# Editing a minibinder against an Actinomycetes SIMPL domain-containing protein

The target is a SIMPL domain-containing protein from Actinomycetes.

Target sequence: MNRNQSIEAPWGISVFGASSVDAVPDVARLRVAVGQTRESAAEAFEVTRRAVNRVREVVRGHGVPDHRVSTSRLNLESAHAFRNNEHTFVGYKCTAGFVIELRALDALETVLVDVVEAGANEVSGVEFDVQAKKELRAEARRAAVTAAREKAELYADAAGVRLGPVVHIQDVDSEQLQNTYRSHGRSAAGGGEGDLTTGKITVAAAGVLVGFSITAG

Starting binder sequence: GIGIRITARRRRHEGRPEFVVRVVIYDSDTGQEFLVVQIRPAVQSAVWFVRVIRRVIYRFLAKLPGASEEIYEEAERQLRELLRFVRENR

Predicted complex (target, then binder):
Amino acid sequence: MNRNQSIEAPWGISVFGASSVDAVPDVARLRVAVGQTRESAAEAFEVTRRAVNRVREVVRGHGVPDHRVSTSRLNLESAHAFRNNEHTFVGYKCTAGFVIELRALDALETVLVDVVEAGANEVSGVEFDVQAKKELRAEARRAAVTAAREKAELYADAAGVRLGPVVHIQDVDSEQLQNTYRSHGRSAAGGGEGDLTTGKITVAAAGVLVGFSITAG
Amino acid sequence: GIGIRITARRRRHEGRPEFVVRVVIYDSDTGQEFLVVQIRPAVQSAVWFVRVIRRVIYRFLAKLPGASEEIYEEAERQLRELLRFVRENR
Repeated sequence: MNRNQSIEAPWGISVFGASSVDAVPDVARLRVAVGQTRESAAEAFEVTRRAVNRVREVVRGHGVPDHRVSTSRLNLESAHAFRNNEHTFVGYKCTAGFVIELRALDALETVLVDVVEAGANEVSGVEFDVQAKKELRAEARRAAVTAAREKAELYADAAGVRLGPVVHIQDVDSEQLQNTYRSHGRSAAGGGEGDLTTGKITVAAAGVLVGFSITAG
Repeated sequence: GIGIRITARRRRHEGRPEFVVRVVIYDSDTGQEFLVVQIRPAVQSAVWFVRVIRRVIYRFLAKLPGASEEIYEEAERQLRELLRFVRENR
């Protein structure tokens, strides 16, 4: 790290503060897909299209508006099986994916069962989130600055100097920390047996590098 | 008649443990597959997903002509095995 990039020369206390905010989730995102293989490309496409329509109707019947449902394009590919040291054509596979955002978590199990019955025969998992992410990210950022100040106050007291005003603030990329947790998660925060979620999830993390001036004690 | 096959394995995907559960309901005489479902629950939520799988299976069997008490008993047996597997391989 270039120690002089943000501060011309060290003449105060520079500290890293970090914080995270946990919340009880109020959003669930179901990731499901339709996949159908048929000998005929037209048949594969048609059965998949019908299943997509049934899934969308089921989701609407649960009161989920269309803007909370992301649907991928229908993707049609040839399918092959490896037999007798060669790839043998076995048909055409048509697929379509869905991400369904639910704001009523008590309906989650029933919605999932209904969409699978309608034709969503691949289930990748459930992710949980909170609606008020912007407010919680702001809270985490404020808390990170507070944590930095508390650390700087401790150092100043131990060193027999007085902590002065903030002279530099550098936002540390909290998106990388959050993305790391999200890129590895496909499921709910675990609860007890048979429960999908019973607790808080980490929804925001923030880090900040803060430079403070000092004066003699 | 009517057959059911539930298979499950544990794997790591994008650095996280999950199960891959496949359910097939089929005609045992012809091999025709009436239902093929694959579910990839995270290890932490797998017990909950067994309940979902159970409901999907029972709803499908209730609509399938020719489903008898025998296939419901076999489905329940395999669901108990699945539940044991996901608990023991957490």

Every structure and every change in binding described here is computed, not measured.

## The pairing strand

Trial 1. The binder's Val37 rests against the target's Val116 and Asn121. Could changing valine 37 to threonine cost the binder some of its grip?

Prediction: No, the grip tightens, and this variant becomes the running best. Thr37 leaves Val116 but hydrogen-bonds to the backbone of Asn121, while binder Val36 loses its bond to that residue. A similarly sized side chain with a hydroxyl probably suits this polar strand edge.

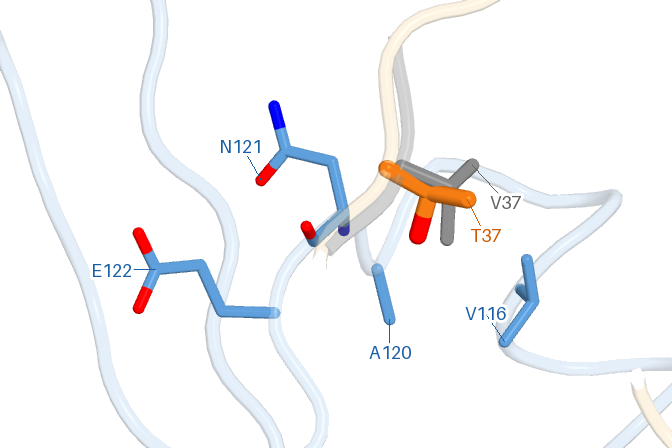
Valine 37 to threonine near target Val116 and Asn121, with the old side chain gray, the new one orange and target residues blue. Only one of the repeated predictions is pictured each time, with dashes for its possible hydrogen bonds; the text counts only contacts that most of the models share.

Trial 2. The binder's Gln38 pairs its backbone with the target's Asn121 and Val123. Does changing glutamine 38 to phenylalanine leave binding intact?

Prediction: Yes, and binding improves, so the edit is kept. The binder shifts: Phe38 lies against Val123, binder Thr37 takes over the pairing with Asn121, and binder Arg40 loses its backbone bond to Val123. Covering that hydrophobic valine with a ring may supply the gain.

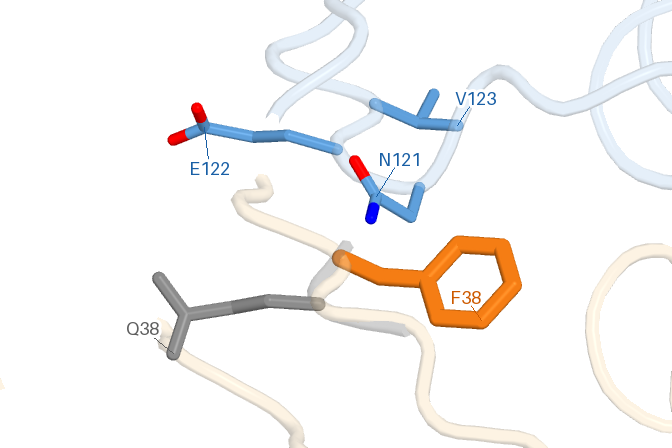
Glutamine 38 to phenylalanine, beside target Asn121, Glu122 and Val123.

## The loop and the first helix

Trial 3. In the binder's loop, Val43 only grazes the target's Gly190. Would the valine 43 to serine variant outcompete the running best?

Prediction: Plausibly not; they look evenly matched, and valine stays. Ser43 finds no lasting contact, and binder Trp48 slips off target Leu112. The valine seems to contribute little.

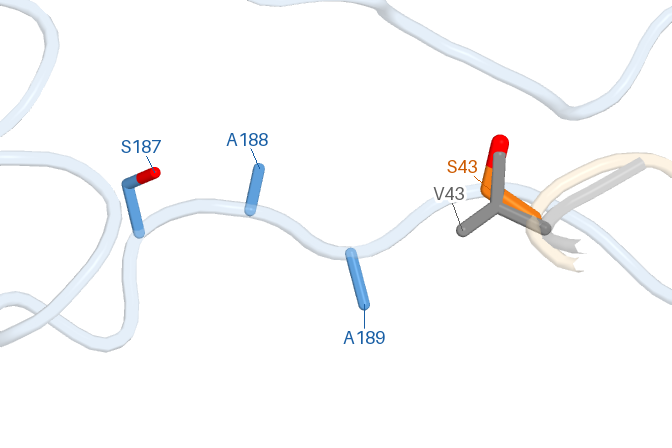
Valine 43 to serine, near target Ser187, Ala188 and Ala189.

Trial 4. On the binder's first helix, Arg59 touches the target's Val113 and forms salt bridges with its Asp114 and Glu117. Could changing arginine 59 to glutamate weaken the binder's hold?

Prediction: Yes, the hold loosens sharply, and the edit is dropped. Glu59 still meets Val113, but both bridges disappear and its negative charge sits near Glu117. Replacing attraction with repulsion at this acidic patch is the likely cause.

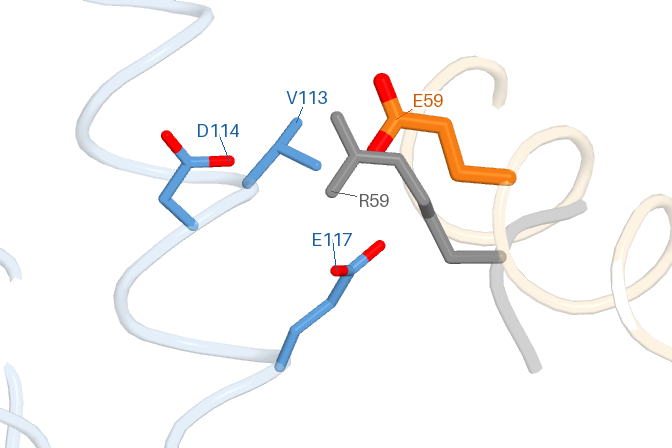
Arginine 59 to glutamate, with target Val113, Asp114 and Glu117.

Trial 5. The binder's Trp48 nestles among the target's Leu108, Glu109, Leu112, Val126 and Leu196, hydrogen-bonding to Glu109. Does changing tryptophan 48 to phenylalanine preserve binding?

Prediction: Yes, binding is essentially untouched, and the running best keeps tryptophan. In a shifted pose, Phe48 gives up Val126 and the hydrogen bond, retains the other contacts and adds target Gly194. A smaller aromatic ring apparently covers these leucines well enough.

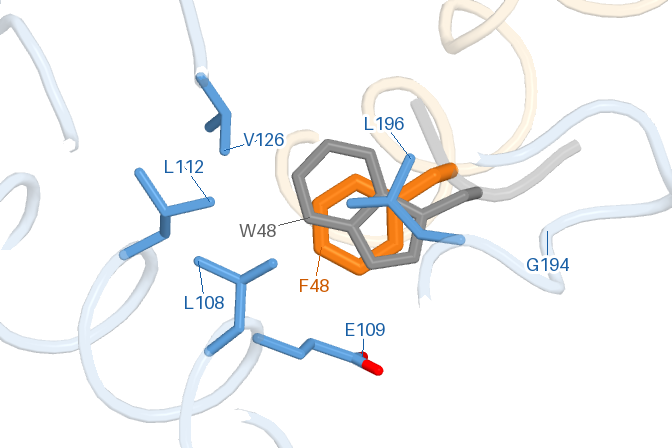
Tryptophan 48 to phenylalanine, among target Leu108, Glu109, Leu112 and Leu196.

Trial 6. The binder's Val56 sits against Val113 and Val116 on the target's helix. Would the valine 56 to tryptophan variant beat the running best to the target?

Prediction: No, plausibly it would lose by a wide margin, so it is discarded. Trp56 touches the same valines, but binder Trp48, Arg59 and Phe60 each lose an interaction. The bulky ring may wedge the helices apart.

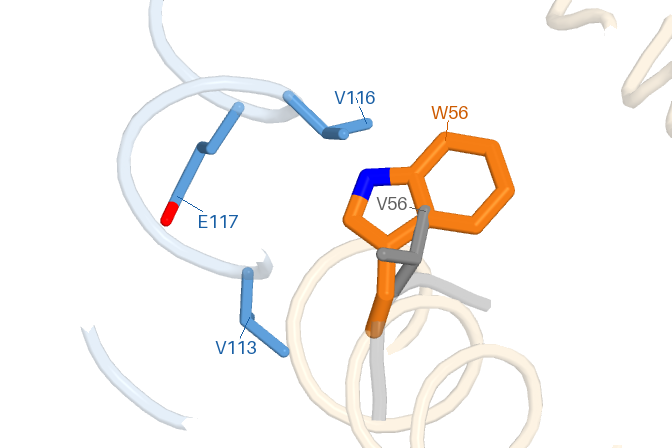
Valine 56 to tryptophan, facing target Val113, Val116 and Glu117.

Trial 7. The binder's Gln44 hydrogen-bonds to the backbone of target Val126, and its Val47 leans on target Glu193 and Gly194. Could changing glutamine 44 to aspartate and valine 47 to proline cost some grip?

Prediction: Yes, the grip loosens, and neither edit is kept. The binder moves, leaving Asp44 just brushing target Arg186 and Pro47 skimming target Gly191 through Glu193. The lost contacts, or proline's constraint on the helix, could be responsible; this trial cannot separate the edits.

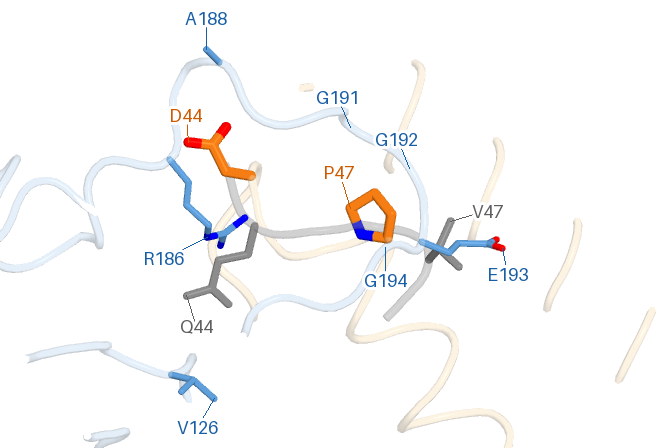
Glutamine 44 to aspartate and valine 47 to proline, near target Val126, Arg186, Glu193 and Gly194.

## The margins of the interface

Trial 8. Neither Pro41 in the binder's strand nor Arg90 at its tail holds a stable target contact. Does changing proline 41 to aspartate and arginine 90 to lysine leave binding intact?

Prediction: Yes, it is much the same, and the running best stands. Neither replacement engages the target either, which probably explains the indifference.

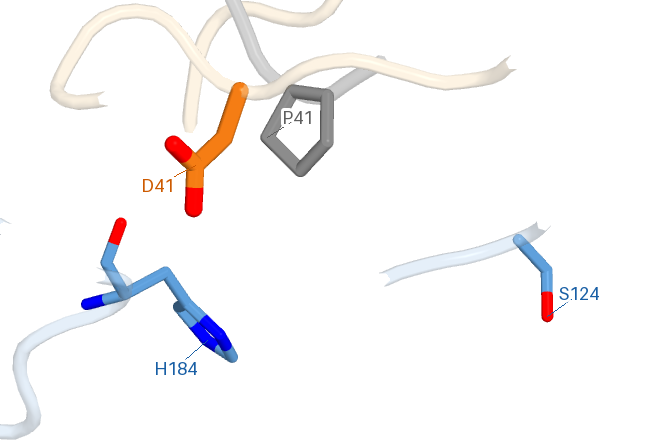
Proline 41 to aspartate, with target Ser124 and His184.

Trial 9. The binder's Val43 still lies at the fringe of target Gly190. Would the valine 43 to aspartate variant outcompete the running best?

Prediction: Plausibly not; neither has the edge, so valine remains. Asp43 makes only a glancing contact with target Ser187. Since serine is also tolerated, this position appears to do little for binding.

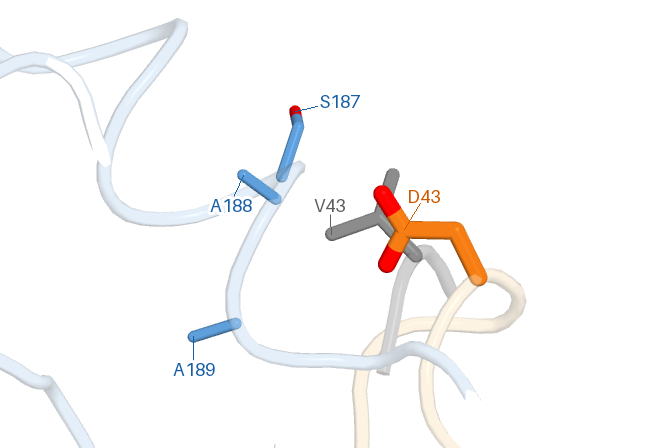
Valine 43 to aspartate, near target Ser187, Ala188 and Ala189.

Trial 10. The binder's Gln44 bonds to the backbone of target Val126, while its Phe60 covers target Val116. Could changing glutamine 44 to valine and phenylalanine 60 to asparagine loosen the grip?

Prediction: No, the grip stays as before, and the pair is not adopted. Val44 trades the hydrogen bond for hydrophobic contact with target Phe128 and Leu196, while Asn60 lets go of Val116. Gains and losses may cancel, or both may be small.

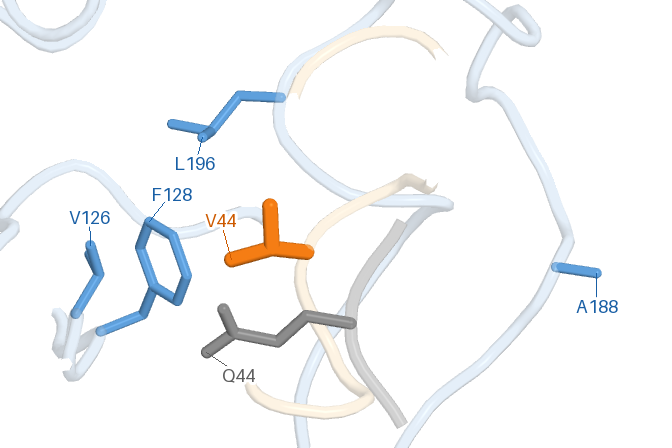
Glutamine 44 to valine, beside target Val126, Phe128 and Leu196.

## The helix face and the neighboring strand

Trial 11. The binder's Val47 meets target Glu193 and Gly194. Its Arg55 forms a salt bridge with target Glu109, hydrogen-bonds to Thr110 and touches Val113. Does changing valine 47 to phenylalanine and arginine 55 to lysine preserve binding?

Prediction: Yes, with little change, and neither edit carries forward. Phe47 keeps the same partners, and Lys55 loses Thr110 but retains Val113 and the bridge. Positive charge may matter more here than arginine's particular shape.

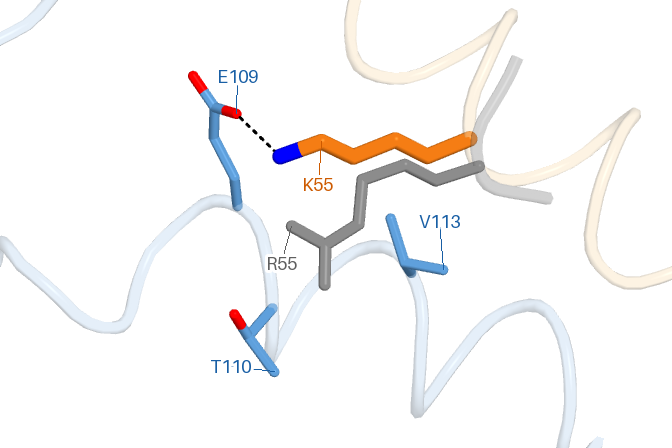
Arginine 55 to lysine, facing target Glu109, Thr110 and Val113.

Trial 12. The binder's Val36 contacts target Val116 and Asn121, and its Phe38 rests on target Val123. Would a variant changing valine 36 to aspartate and phenylalanine 38 to histidine outcompete the running best?

Prediction: Plausibly not; they look level, so the running best stays. Asp36 hardly reaches Asn121, and the strand shifts back to its earlier pairing, with His38 bonded to the backbones of Asn121 and Val123. The target's strand edge seems to accept either alignment.

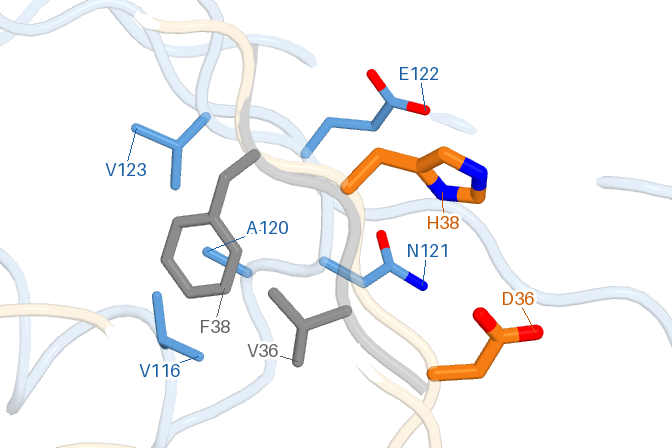
Valine 36 to aspartate and phenylalanine 38 to histidine, alongside target Val116, Asn121 and Val123.

Trial 13. The binder's Trp48 occupies the patch around target Leu108, Leu112 and Leu196, while its Val52 lightly touches target Glu109, Leu112 and Val113. Could changing tryptophan 48 to methionine and valine 52 to phenylalanine cost some grip?

Prediction: Yes, a great deal, and both edits are dropped. In the altered pose, Phe52 meets target Leu112 and Val126, Met48 moves to target Glu193 and Gly194, and binder Arg51 loses its salt bridge to Glu109. Removing the ring at 48, crowding at 52, or both may unseat the helix.

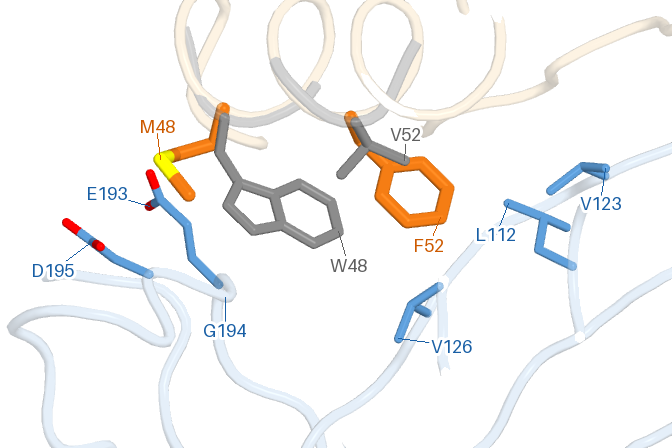
Tryptophan 48 to methionine and valine 52 to phenylalanine near target Leu112, Val126 and Glu193, with the old binder overlaid on the new pose.

Trial 14. In the running best, neither Arg40 on the strand nor Phe49 on the helix touches the target consistently. Does changing arginine 40 to phenylalanine and phenylalanine 49 to tryptophan leave binding intact?

Prediction: Yes, and it improves binding, so both edits join the running best. Phe40 has no stable partner, but Trp49 reaches target Leu112, Val123 and Val126. Binder Trp48 gains target Gly194 and loses its hydrogen bond to target Glu109. The larger ring at 49 plausibly fills hydrophobic space between the target's helix and strand, although neither edit is tested alone.

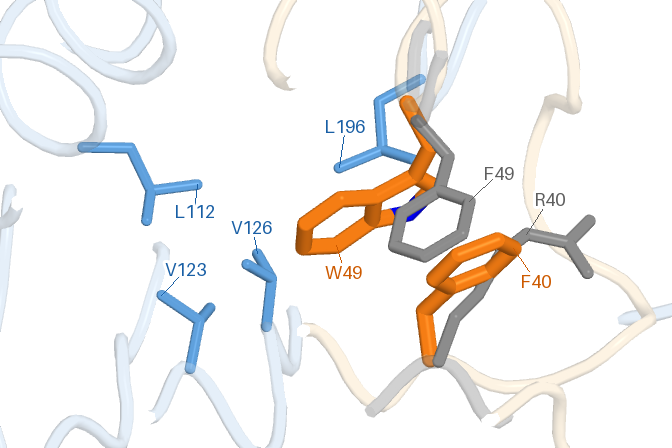
Arginine 40 to phenylalanine and phenylalanine 49 to tryptophan, with target Leu112, Val123, Val126 and Leu196.

## The outer contacts of the helices

Trial 15. The binder's Phe60 lies against the target's Val116. Would the phenylalanine 60 to leucine variant win out over the running best?

Prediction: Plausibly not; they appear closely matched, and phenylalanine stays. Leu60 makes no lasting target contact, suggesting that this touch on Val116 is dispensable.

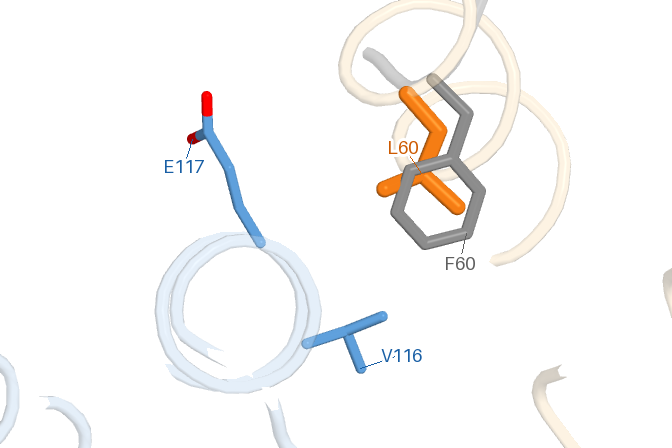
Phenylalanine 60 to leucine, near target Val116 and Glu117.

Trial 16. From the binder's second helix, Arg87 forms a salt bridge with the target's Glu193. Could changing arginine 87 to glutamine weaken the hold?

Prediction: No, the hold is about the same, and arginine remains. Gln87 only skims Glu193, while binder Val52 gains contact with target Leu112. A bridge to a possibly mobile loop may be worth little.

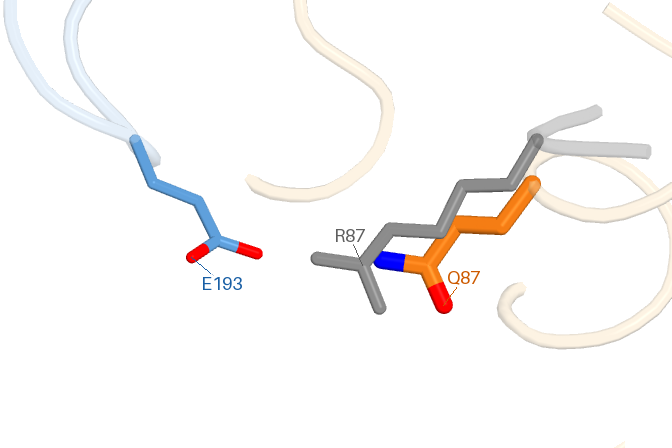
Arginine 87 to glutamine, beside target Glu193.

Trial 17. The binder's Val47 rests on the target's loop at Glu193 and Gly194. Does changing valine 47 to phenylalanine by itself leave binding intact?

Prediction: Yes, essentially unchanged, and the edit is not kept. Phe47 meets the same residues, so its extra bulk apparently finds nothing more to hold.

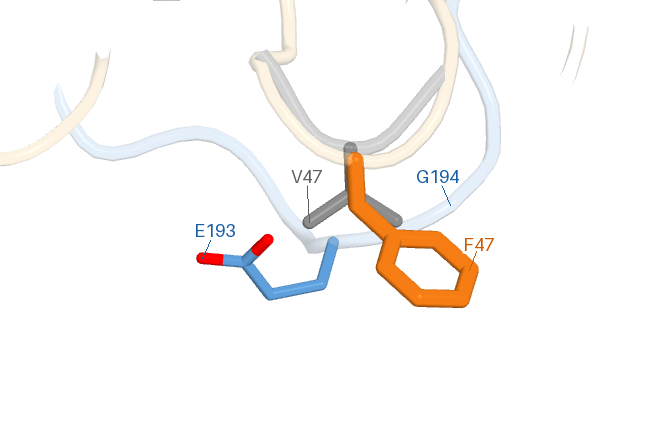
Valine 47 to phenylalanine, against target Glu193 and Gly194.

## The whole interface

The overall best design carries valine 37 to threonine, glutamine 38 to phenylalanine, arginine 40 to phenylalanine and phenylalanine 49 to tryptophan. It is predicted to bind far better than the starting design, and its interface is modelled with confidence.

Final binder sequence: GIGIRITARRRRHEGRPEFVVRVVIYDSDTGQEFLVTFIFPAVQSAVWWVRVIRRVIYRFLAKLPGASEEIYEEAERQLRELLRFVRENR

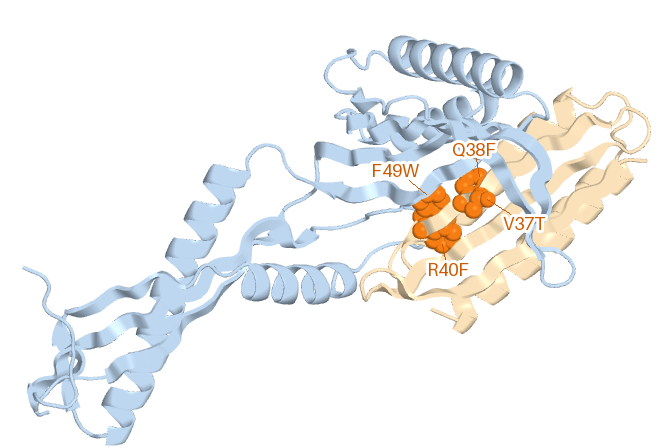
The final complex, with the target pale blue, the binder pale orange and side chains that differ from the start as orange spheres.

What does this target want from a binder?

The predictions favor a strand that pairs with the backbones of target Asn121 and Val123, with threonine at binder position 37 and phenylalanine at 38, although histidine there does as well alongside Asp36. On the binder's helix, they favor an aromatic ring at 48 against the target's leucines, tryptophan at 49 (tested only with Phe40), and a compact valine at 56. Positive charge suits the target's acidic helix, most clearly binder Arg59 facing target Asp114 and Glu117, and probably also binder positions 51 and 55 facing target Glu109.

Binder positions 41, 43, 60, 87 and 90 tolerate the replacements tried. The predictions disfavor negative charge at 59, a bulky ring at 56, Met48 combined with Phe52, and Asp44 combined with Pro47.